# Designing a minibinder for a YprB ribonuclease H-like protein

The target was the YprB ribonuclease H-like domain-containing protein from the Parcubacteria group.

Target sequence: MSREVVFDIETQNTFEEVGAGNHRGLRVSLVVAYSYEDDTFRSFREEQLKDLWPLLERAERIIGYNSKFFDVPVLQNYYTGDLSRIPHLDLLEEIRRSAGFRPKLDDIARATLNTQKSGHGLEAVEWFKQVEWDKIEKYCTDDVRITRDVYEYGKTHKQVFYPDMTGNIKPIAVKFGLERVVANSEGIAAGTGMNLTLPF

Starting binder sequence: MTTREKLEKILEELEKYKDQDPNTKEIYNKIKKYLESGKFNESAEFREKVLELAYQYAFGNYPDLAYKRLKEVLS

Predicted complex (target, then binder):
Amino acid sequence: MSREVVFDIETQNTFEEVGAGNHRGLRVSLVVAYSYEDDTFRSFREEQLKDLWPLLERAERIIGYNSKFFDVPVLQNYYTGDLSRIPHLDLLEEIRRSAGFRPKLDDIARATLNTQKSGHGLEAVEWFKQVEWDKIEKYCTDDVRITRDVYEYGKTHKQVFYPDMTGNIKPIAVKFGLERVVANSEGIAAGTGMNLTLPF
Amino acid sequence: MTTREKLEKILEELEKYKDQDPNTKEIYNKIKKYLESGKFNESAEFREKVLELAYQYAFGNYPDLAYKRLKEVLS
């Protein structure tokens, strides 16, 4: 039984509010995690993150989309240890390594699975301000489900798809299998060939 | 780094994507035009707002929020 965990976070604020490059100023509104071991989606508000850590720490690896460069740095504000030590598959990192650019998850999902996210990221920050937790939870849960489904497709078929600027569907070769994780994407890791770290 | 230098670094990152995404191409062109215009020198507060939104677009969650805001402020 797989112990992999797929996750996504929503935030209370944005870089527009806290300053460019200021992940320390970002605050979690909601985390949703899907556990393969339990076959369950669980939600964690900011004040419940202490209950999230055991799930991530037990995982064979955690799986997200742009999660090494956004979600983990934000979660690191709350975690005493070092989240970068948890084995981690970032789907965007693998897709970018193959495709050379950063497609949006929605574009990948639409081209690969014929599915779309149920809402827009703009709305999640506004929903936090309006105290619309059910909407935040549905939005974040949909993102986790779509991330999981893209992961499963890419793991099985060794590719995902994206629409080019003319609408033609193009393949992107991917390696999502549970293999030995290479050194993380800190930009100095041998063998990556691409600097995935933020410019500042 | 100056605000100009930071925006130029963000443009370098957007340039990798602009030929694959129409919204990114539009944002790239608007920011580049802003950097080349006299408007860049008119307000430090406005420069910082543009920087914050560009960073959110390129590296943050909610890029569609930043796209909408950048179109609005750089119209």
């Amino acid at each position: 039984m797989s112990r992999e965990v797929v996750f996504d976070i929503e935030t209370q604020n944005t870089f527009e509010e806290v300053g460019a490059g200021n992940h320390r100023g970002l605050r979690v509104s909601l985390v949703v995690a899907y556990s393969y071991e339990d076959d369950t989606f669980r939600s964690f508000r900011e004040e419940q993150l202490k209950d999230l850590w055991p799930l991530l720490e037990r995982a064979e690896r955690i799986i997200g989309y742009n999660s090494k460069f956004f979600d983990v740095p934000v979660l690191q504000n709350y975690y005493t240890g070092d989240l970068s030590r948890i084995p981690h598959l970032d789907l965007l990192e693998e897709i970018r390594r193959s495709a050379g650019f950063r497609p949006k998850l929605d574009d990948i999902a639409r081209a690969t699975l014929n599915t779309q996210k149920s809402g827009h990221g703009l709305e999640a920050v506004e929903w936090f301000k309006q105290v619309e937790w059910d909407k935040i939870e549905k939005y974040c849960t949909d993102d986790v489900r779509i991330t999981r489904d893209v992961y499963e497709y890419g793991k099985t078929h060794k590719q995902v798809f994206y629409p080019d600027m003319t609408g033609n569907i193009k393949p992107i070769a991917v390696k999502f299998g549970l293999e030995r994780v290479v050194a993380n994407s800190e930009g100095i890791a041998a063998g990556t060939g691409m600097n995935l770290t933020l410019p500042f | 780094m100056t605000t100009r230098e930071k925006l130029e670094k963000i443009l370098e990152e957007l340039e990798k994507y602009k030929d694959q995404d129409p919204n990114t191409k539009e944002i790239y062109n608007k920011i580049k035009k802003y950097l080349e215009s006299g408007k860049f020198n008119e307000s430090a507060e406005f420069r910082e707002k543009v920087l914050e939104l560009a960073y959110q677009y390129a590296f943050g969650n909610y890029p569609d929020l930043a796209y909408k805001r950048l179109k609005e402020v750089l119209s």

All structures and binding outcomes here are predictions from modeled complexes, not measurements.

## Helix 1 and the face of helix 4

In the first round, modeling the binder mutation D19I suggested essentially unchanged binding to the target. Aspartate and isoleucine both only grazed target M165, so a more hydrophobic side chain probably had little to bury. The backbone of binder A58 gained a hydrogen bond to target R102, but the starting design remained the running best.

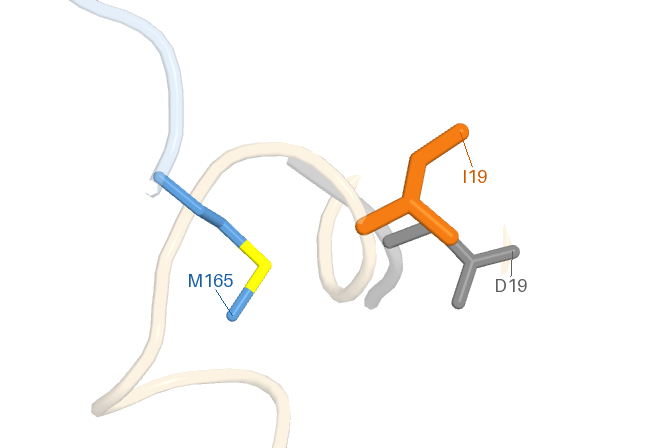
D19I beside target M165, with the old side chain gray, the new one orange and the target blue. Dashes in these pictures mark polar contacts in a single prediction; the text counts only contacts that most of the models share.

The Y55I variant was predicted to bind far more weakly than the running best. The tyrosine had rested against target F15, A20, G21 and F200 and hydrogen-bonded to the F200 backbone. Isoleucine yielded no reliable pose, perhaps because a short, branched side chain could not span that surface.

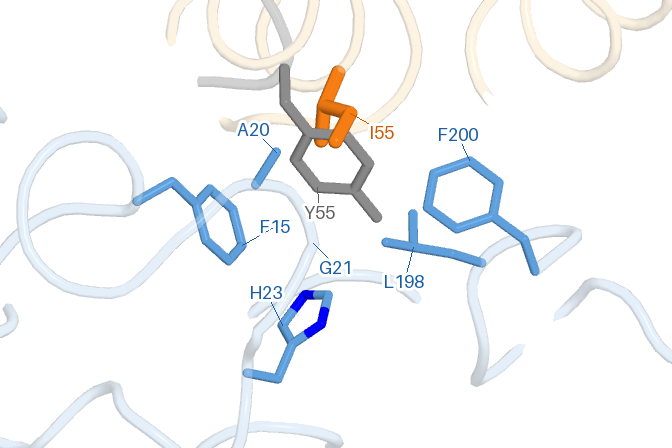
Y55I with target F15, A20, G21 and F200.

Q56N was expected to make the binder less potent. Glutamine had lain against target T14 and F15, hydrogen-bonding to the F15 backbone. Asparagine, one carbon shorter, apparently could not hold that arrangement: the binder shifted, leaving the new side chain just brushing target R102.

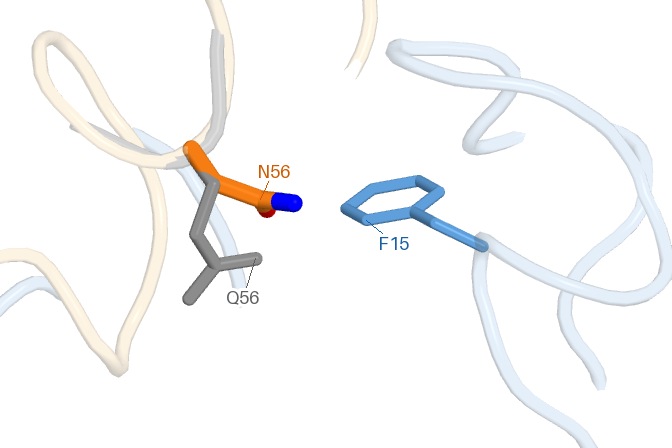
Q56N near target F15, with the old binder laid onto the new pose.

Modeling Y55H suggested much poorer binding. As with isoleucine, no dependable pose emerged. Histidine is aromatic and can form hydrogen bonds, so the site between target F15 and F200 seemed to need more, possibly tyrosine's size and reach.

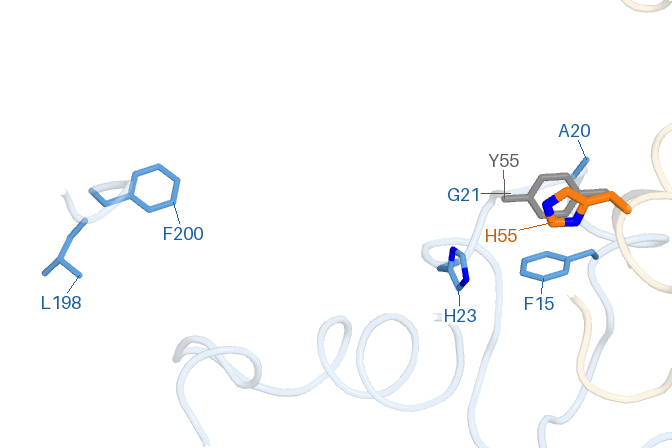
Y55H with target F15, A20, G21 and F200.

The L51Y variant was predicted to show far weaker binding than the running best. Both side chains touched target A20, but binder Y55 lost its hydrogen bond to the target F200 backbone, and binder E52 came away from target E16. The bulkier ring may have unsettled its neighbors.

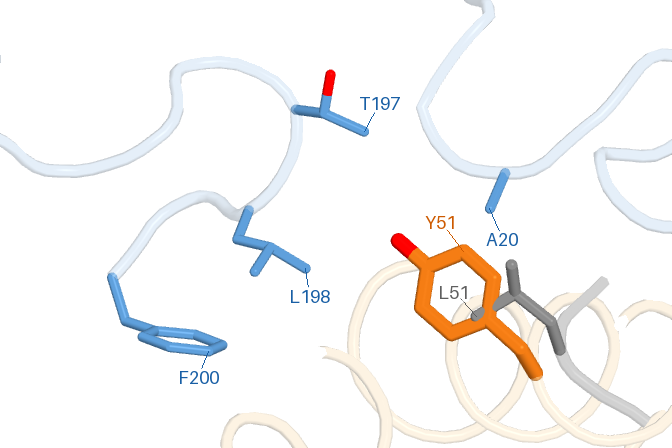
L51Y with target A20, T197, L198 and F200.

Q20D was expected to lower the binder's potency. Glutamine had nestled against target F101, whereas aspartate only skimmed it and the stretch from Y162 to M165. Binder Y17 also lost contact with target R102. A shorter, charged side chain probably suited the aromatic surface less well.

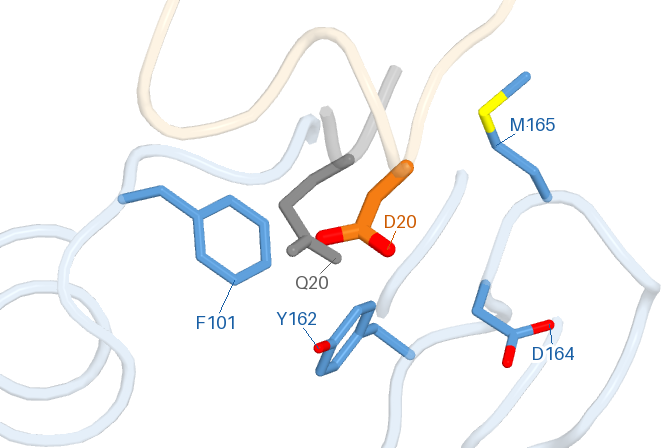
Q20D with target F101, Y162, D164 and M165.

## The loops and the flanks of helix 4

Modeling Y62F pointed to much poorer binding. This loop tyrosine had hydrogen-bonded to target E10 and the T11 backbone while sitting against G121, A124 and V125. Phenylalanine lost all of that and met target L122 in a shifted pose. The residues differ only by a hydroxyl, which likely anchored the ring.

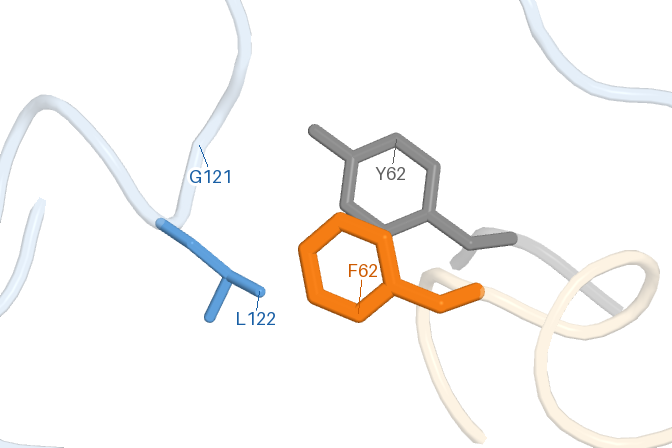
Y62F near target G121 and L122, with the old binder laid onto the new pose.

The K49E variant was predicted to bind far more weakly than the running best. Lysine had formed a salt bridge with target E16, while glutamate found no lasting contact and the binder moved. Repulsion between the two acids was a plausible cause.

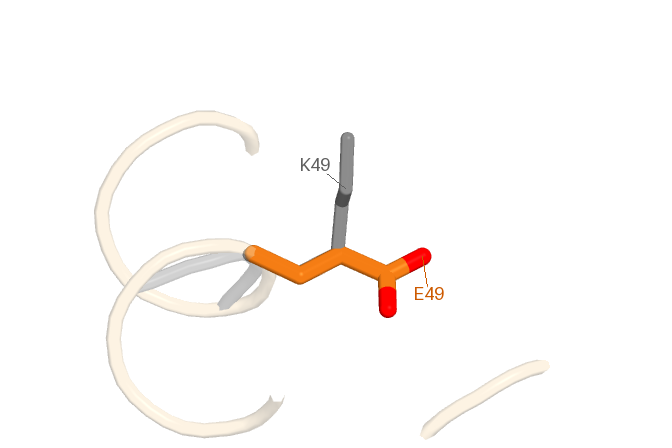
K49E, with the old binder laid onto the new pose and no target residue close enough to draw.

L65F, on helix 5, was expected to leave the binder less potent. Leucine had leaned on target L122, but phenylalanine made no stable contact and the pose changed. Since both are hydrophobic, shape was probably what mattered.

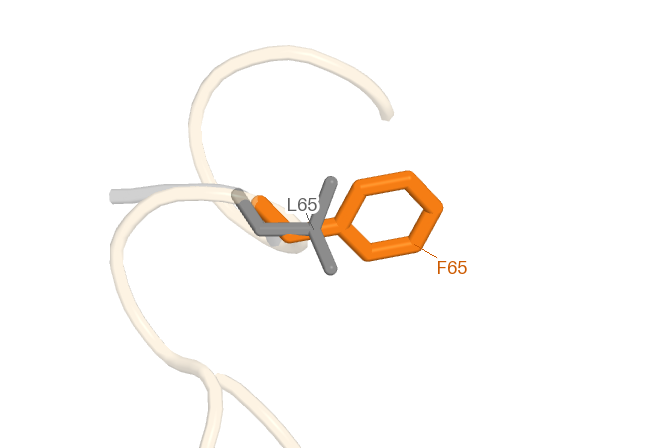
L65F, with the old binder laid onto the new pose and no target residue within drawing range.

Modeling D21W suggested much poorer binding. The loop aspartate had sat near the like charge of target D107, and tryptophan instead settled against target G100 and F101. However, the binder shifted and its Y17 left target F101 and R102. The large ring may have cost more by displacing Y17 than it saved in repulsion.

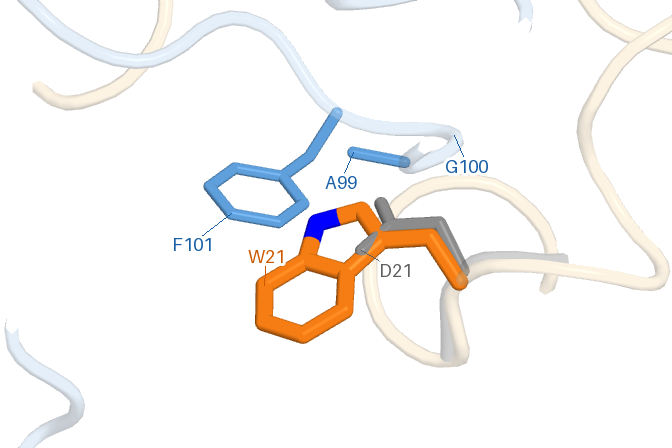
D21W near target A99, G100 and F101, with the old binder laid onto the new pose.

## Around target R102, E16 and M165

The Y17K variant was predicted to bind more strongly than the running best, which was still the starting design. Lysine kept tyrosine's contacts with target F101 and R102 and added a hydrogen bond to the R102 backbone. Its flexible carbon chain could plausibly pack while its amine reached a carbonyl.

Farther away, the backbone of binder F59 gained a hydrogen bond to target N66, and binder N61 switched its bond from target T11 to the I9 backbone, so the benefit may not have been purely local. Y17K was carried forward.

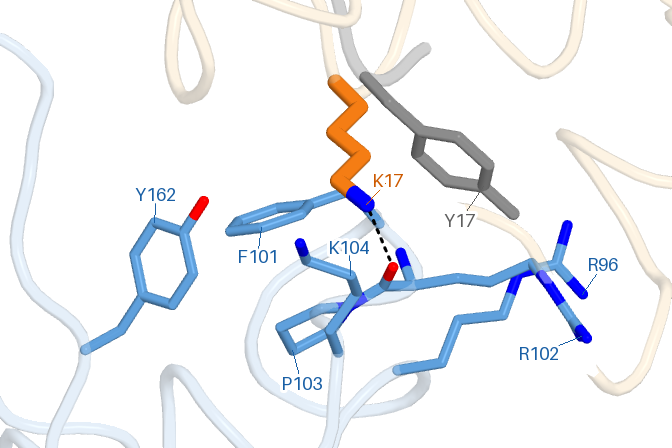
Y17K with target R96, F101, R102, P103 and K104.

E52A was expected to make the binder more potent than the running best. Alanine retained glutamate's contacts with target E16 and G19, probably sparing the interface an acid beside an acid. Nearby, binder Q56 moved its hydrogen bond from the backbone of target F15 to that of E16, and binder K49 loosened its contact with E16. Y17K+E52A became the running best.

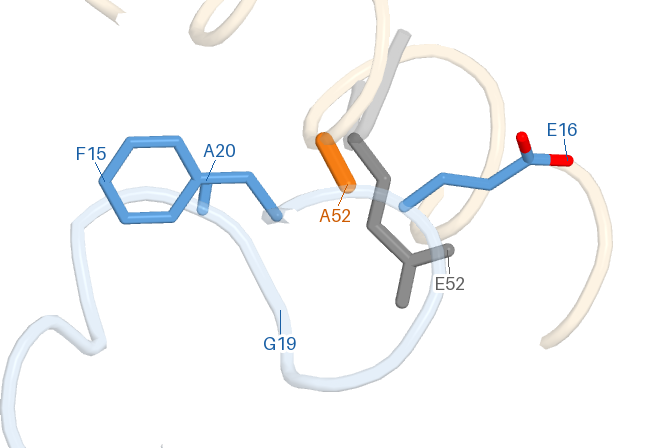
E52A with target F15, E16, G19 and A20.

Modeling F59Y suggested about the same binding, and the mutation was not kept. Either ring lay against target R102, L198 and P199, with the same backbone hydrogen bond to target N66. The added hydroxyl gained no partner.

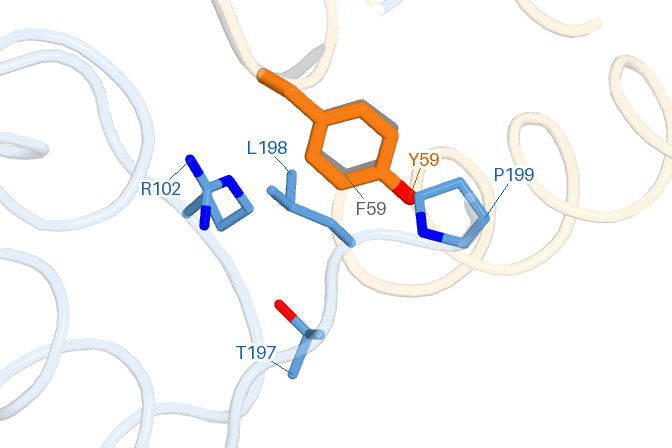
F59Y with target R102, T197, L198 and P199.

The P22L variant was predicted to bind on par with the running best, which stayed in place. Proline and leucine both met target M165, and the larger side chain picked up nothing new.

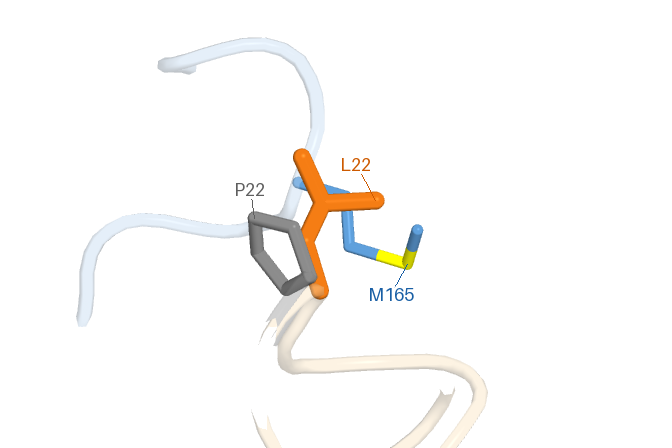
P22L beside target M165.

K49M was expected to leave the binder about equally potent and was not carried forward. By this round lysine only grazed target E16, and methionine did the same. The positive charge thus looked dispensable in this background, although reversing it in the starting design had been costly in the models.

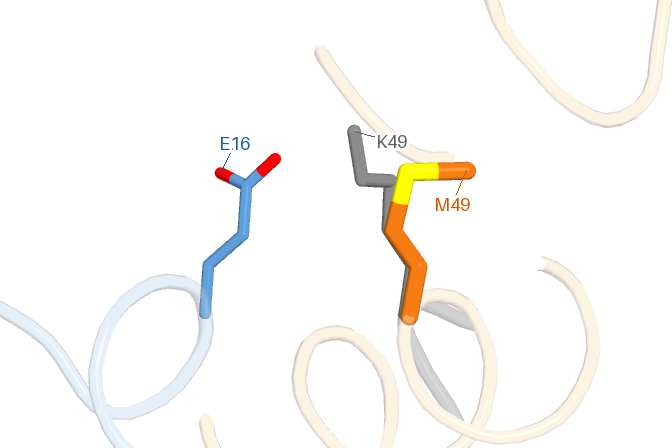
K49M beside target E16.

## Along the target from E10 to A20

Modeling A52L suggested far poorer binding. Leucine kept alanine's contacts with target E16 and G19 and extended to A20. Meanwhile, binder L51 lost its own contact with A20, and binder Q56 returned its hydrogen bond to the target F15 backbone. Crowding was a likely explanation, implying that alanine's advantage involved small size as well as neutrality.

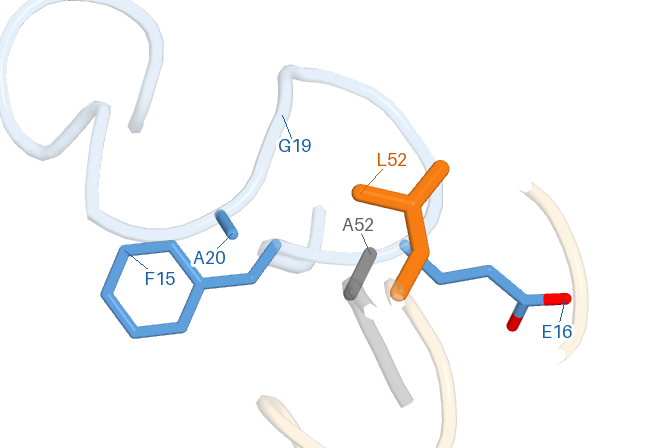
A52L with target F15, E16, G19 and A20.

The Q56F variant was predicted to show weaker binding than the running best. Glutamine had touched target F15 and hydrogen-bonded to the E16 backbone. Phenylalanine covered T14 and F15 but could not supply that bond. Together with Q56N, this suggested a need for both a polar tip and enough length to place it.

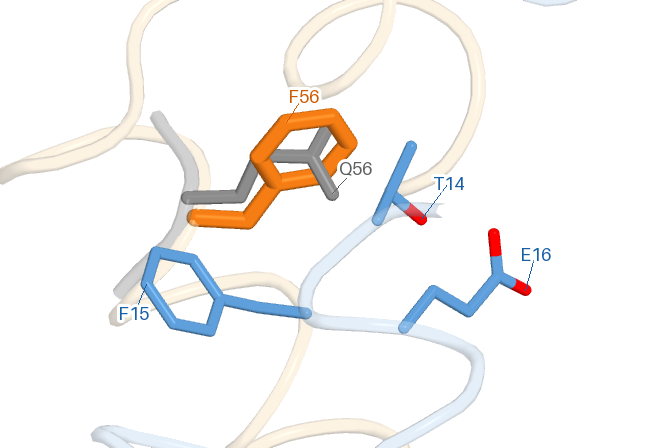
Q56F with target T14, F15 and E16.

Y62W was expected to make the binder less potent. Tryptophan lay against target T11 and T14, giving up tyrosine's hydrogen bonds to E10 and the T11 backbone and its seat on G121, A124 and V125. As with phenylalanine, being aromatic did not appear to be enough.

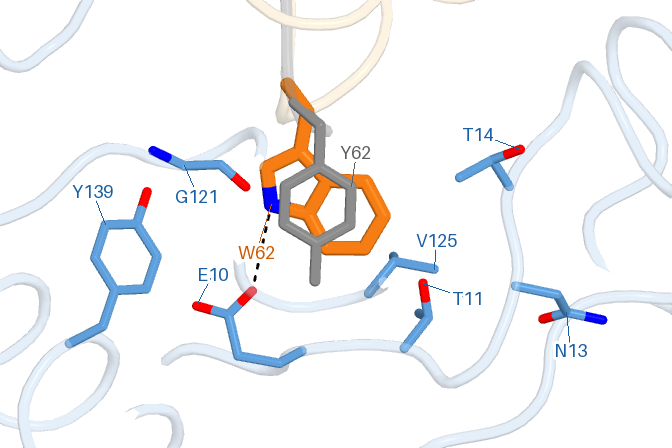
Y62W with target E10, T11, T14, G121 and V125.

## The whole interface

The best design overall was Y17K+E52A, predicted to bind far better than the starting design.

Final binder sequence: MTTREKLEKILEELEKKKDQDPNTKEIYNKIKKYLESGKFNESAEFREKVLALAYQYAFGNYPDLAYKRLKEVLS

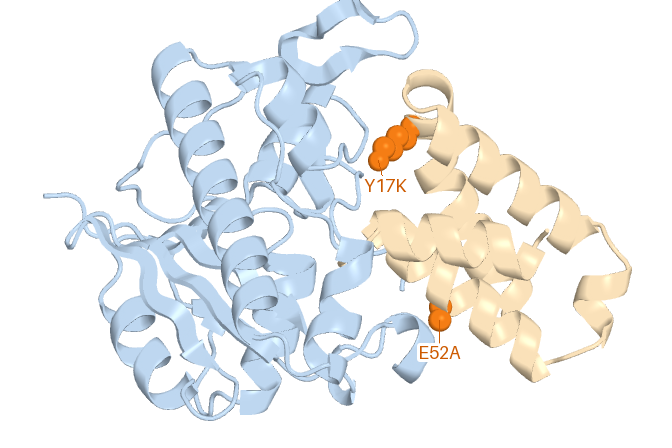
The final complex, with the target pale blue, the binder pale orange and the Y17K+E52A side chains as orange spheres.

The predictions favored tyrosine at binder positions 55 and 62, where every replacement tried fared worse. Y55 spanned target F15, A20 and F200, while Y62 combined packing with hydrogen bonds to target E10 and the T11 backbone. They also favored side chains long enough to reach the target's backbone with a polar tip: lysine at 17 for R102 and glutamine at 56 for F15 or E16.

Near target E16, the models preferred a small, neutral alanine at binder position 52. Leucine suited positions 51 and 65, against target A20 and L122, and glutamine suited position 20, against target F101. Binder positions 19, 22 and 59 each tolerated the one substitution tried, and 49 accepted methionine once its contact had loosened.

The predictions argued against acids at binder positions 49 and 52, facing target E16, and against aspartate at 20. They also disfavored the bulkier side chains tried at 21, 51, 52 and 65, even when these made new contacts, probably because they disturbed the pose or their neighbors' grip on the target.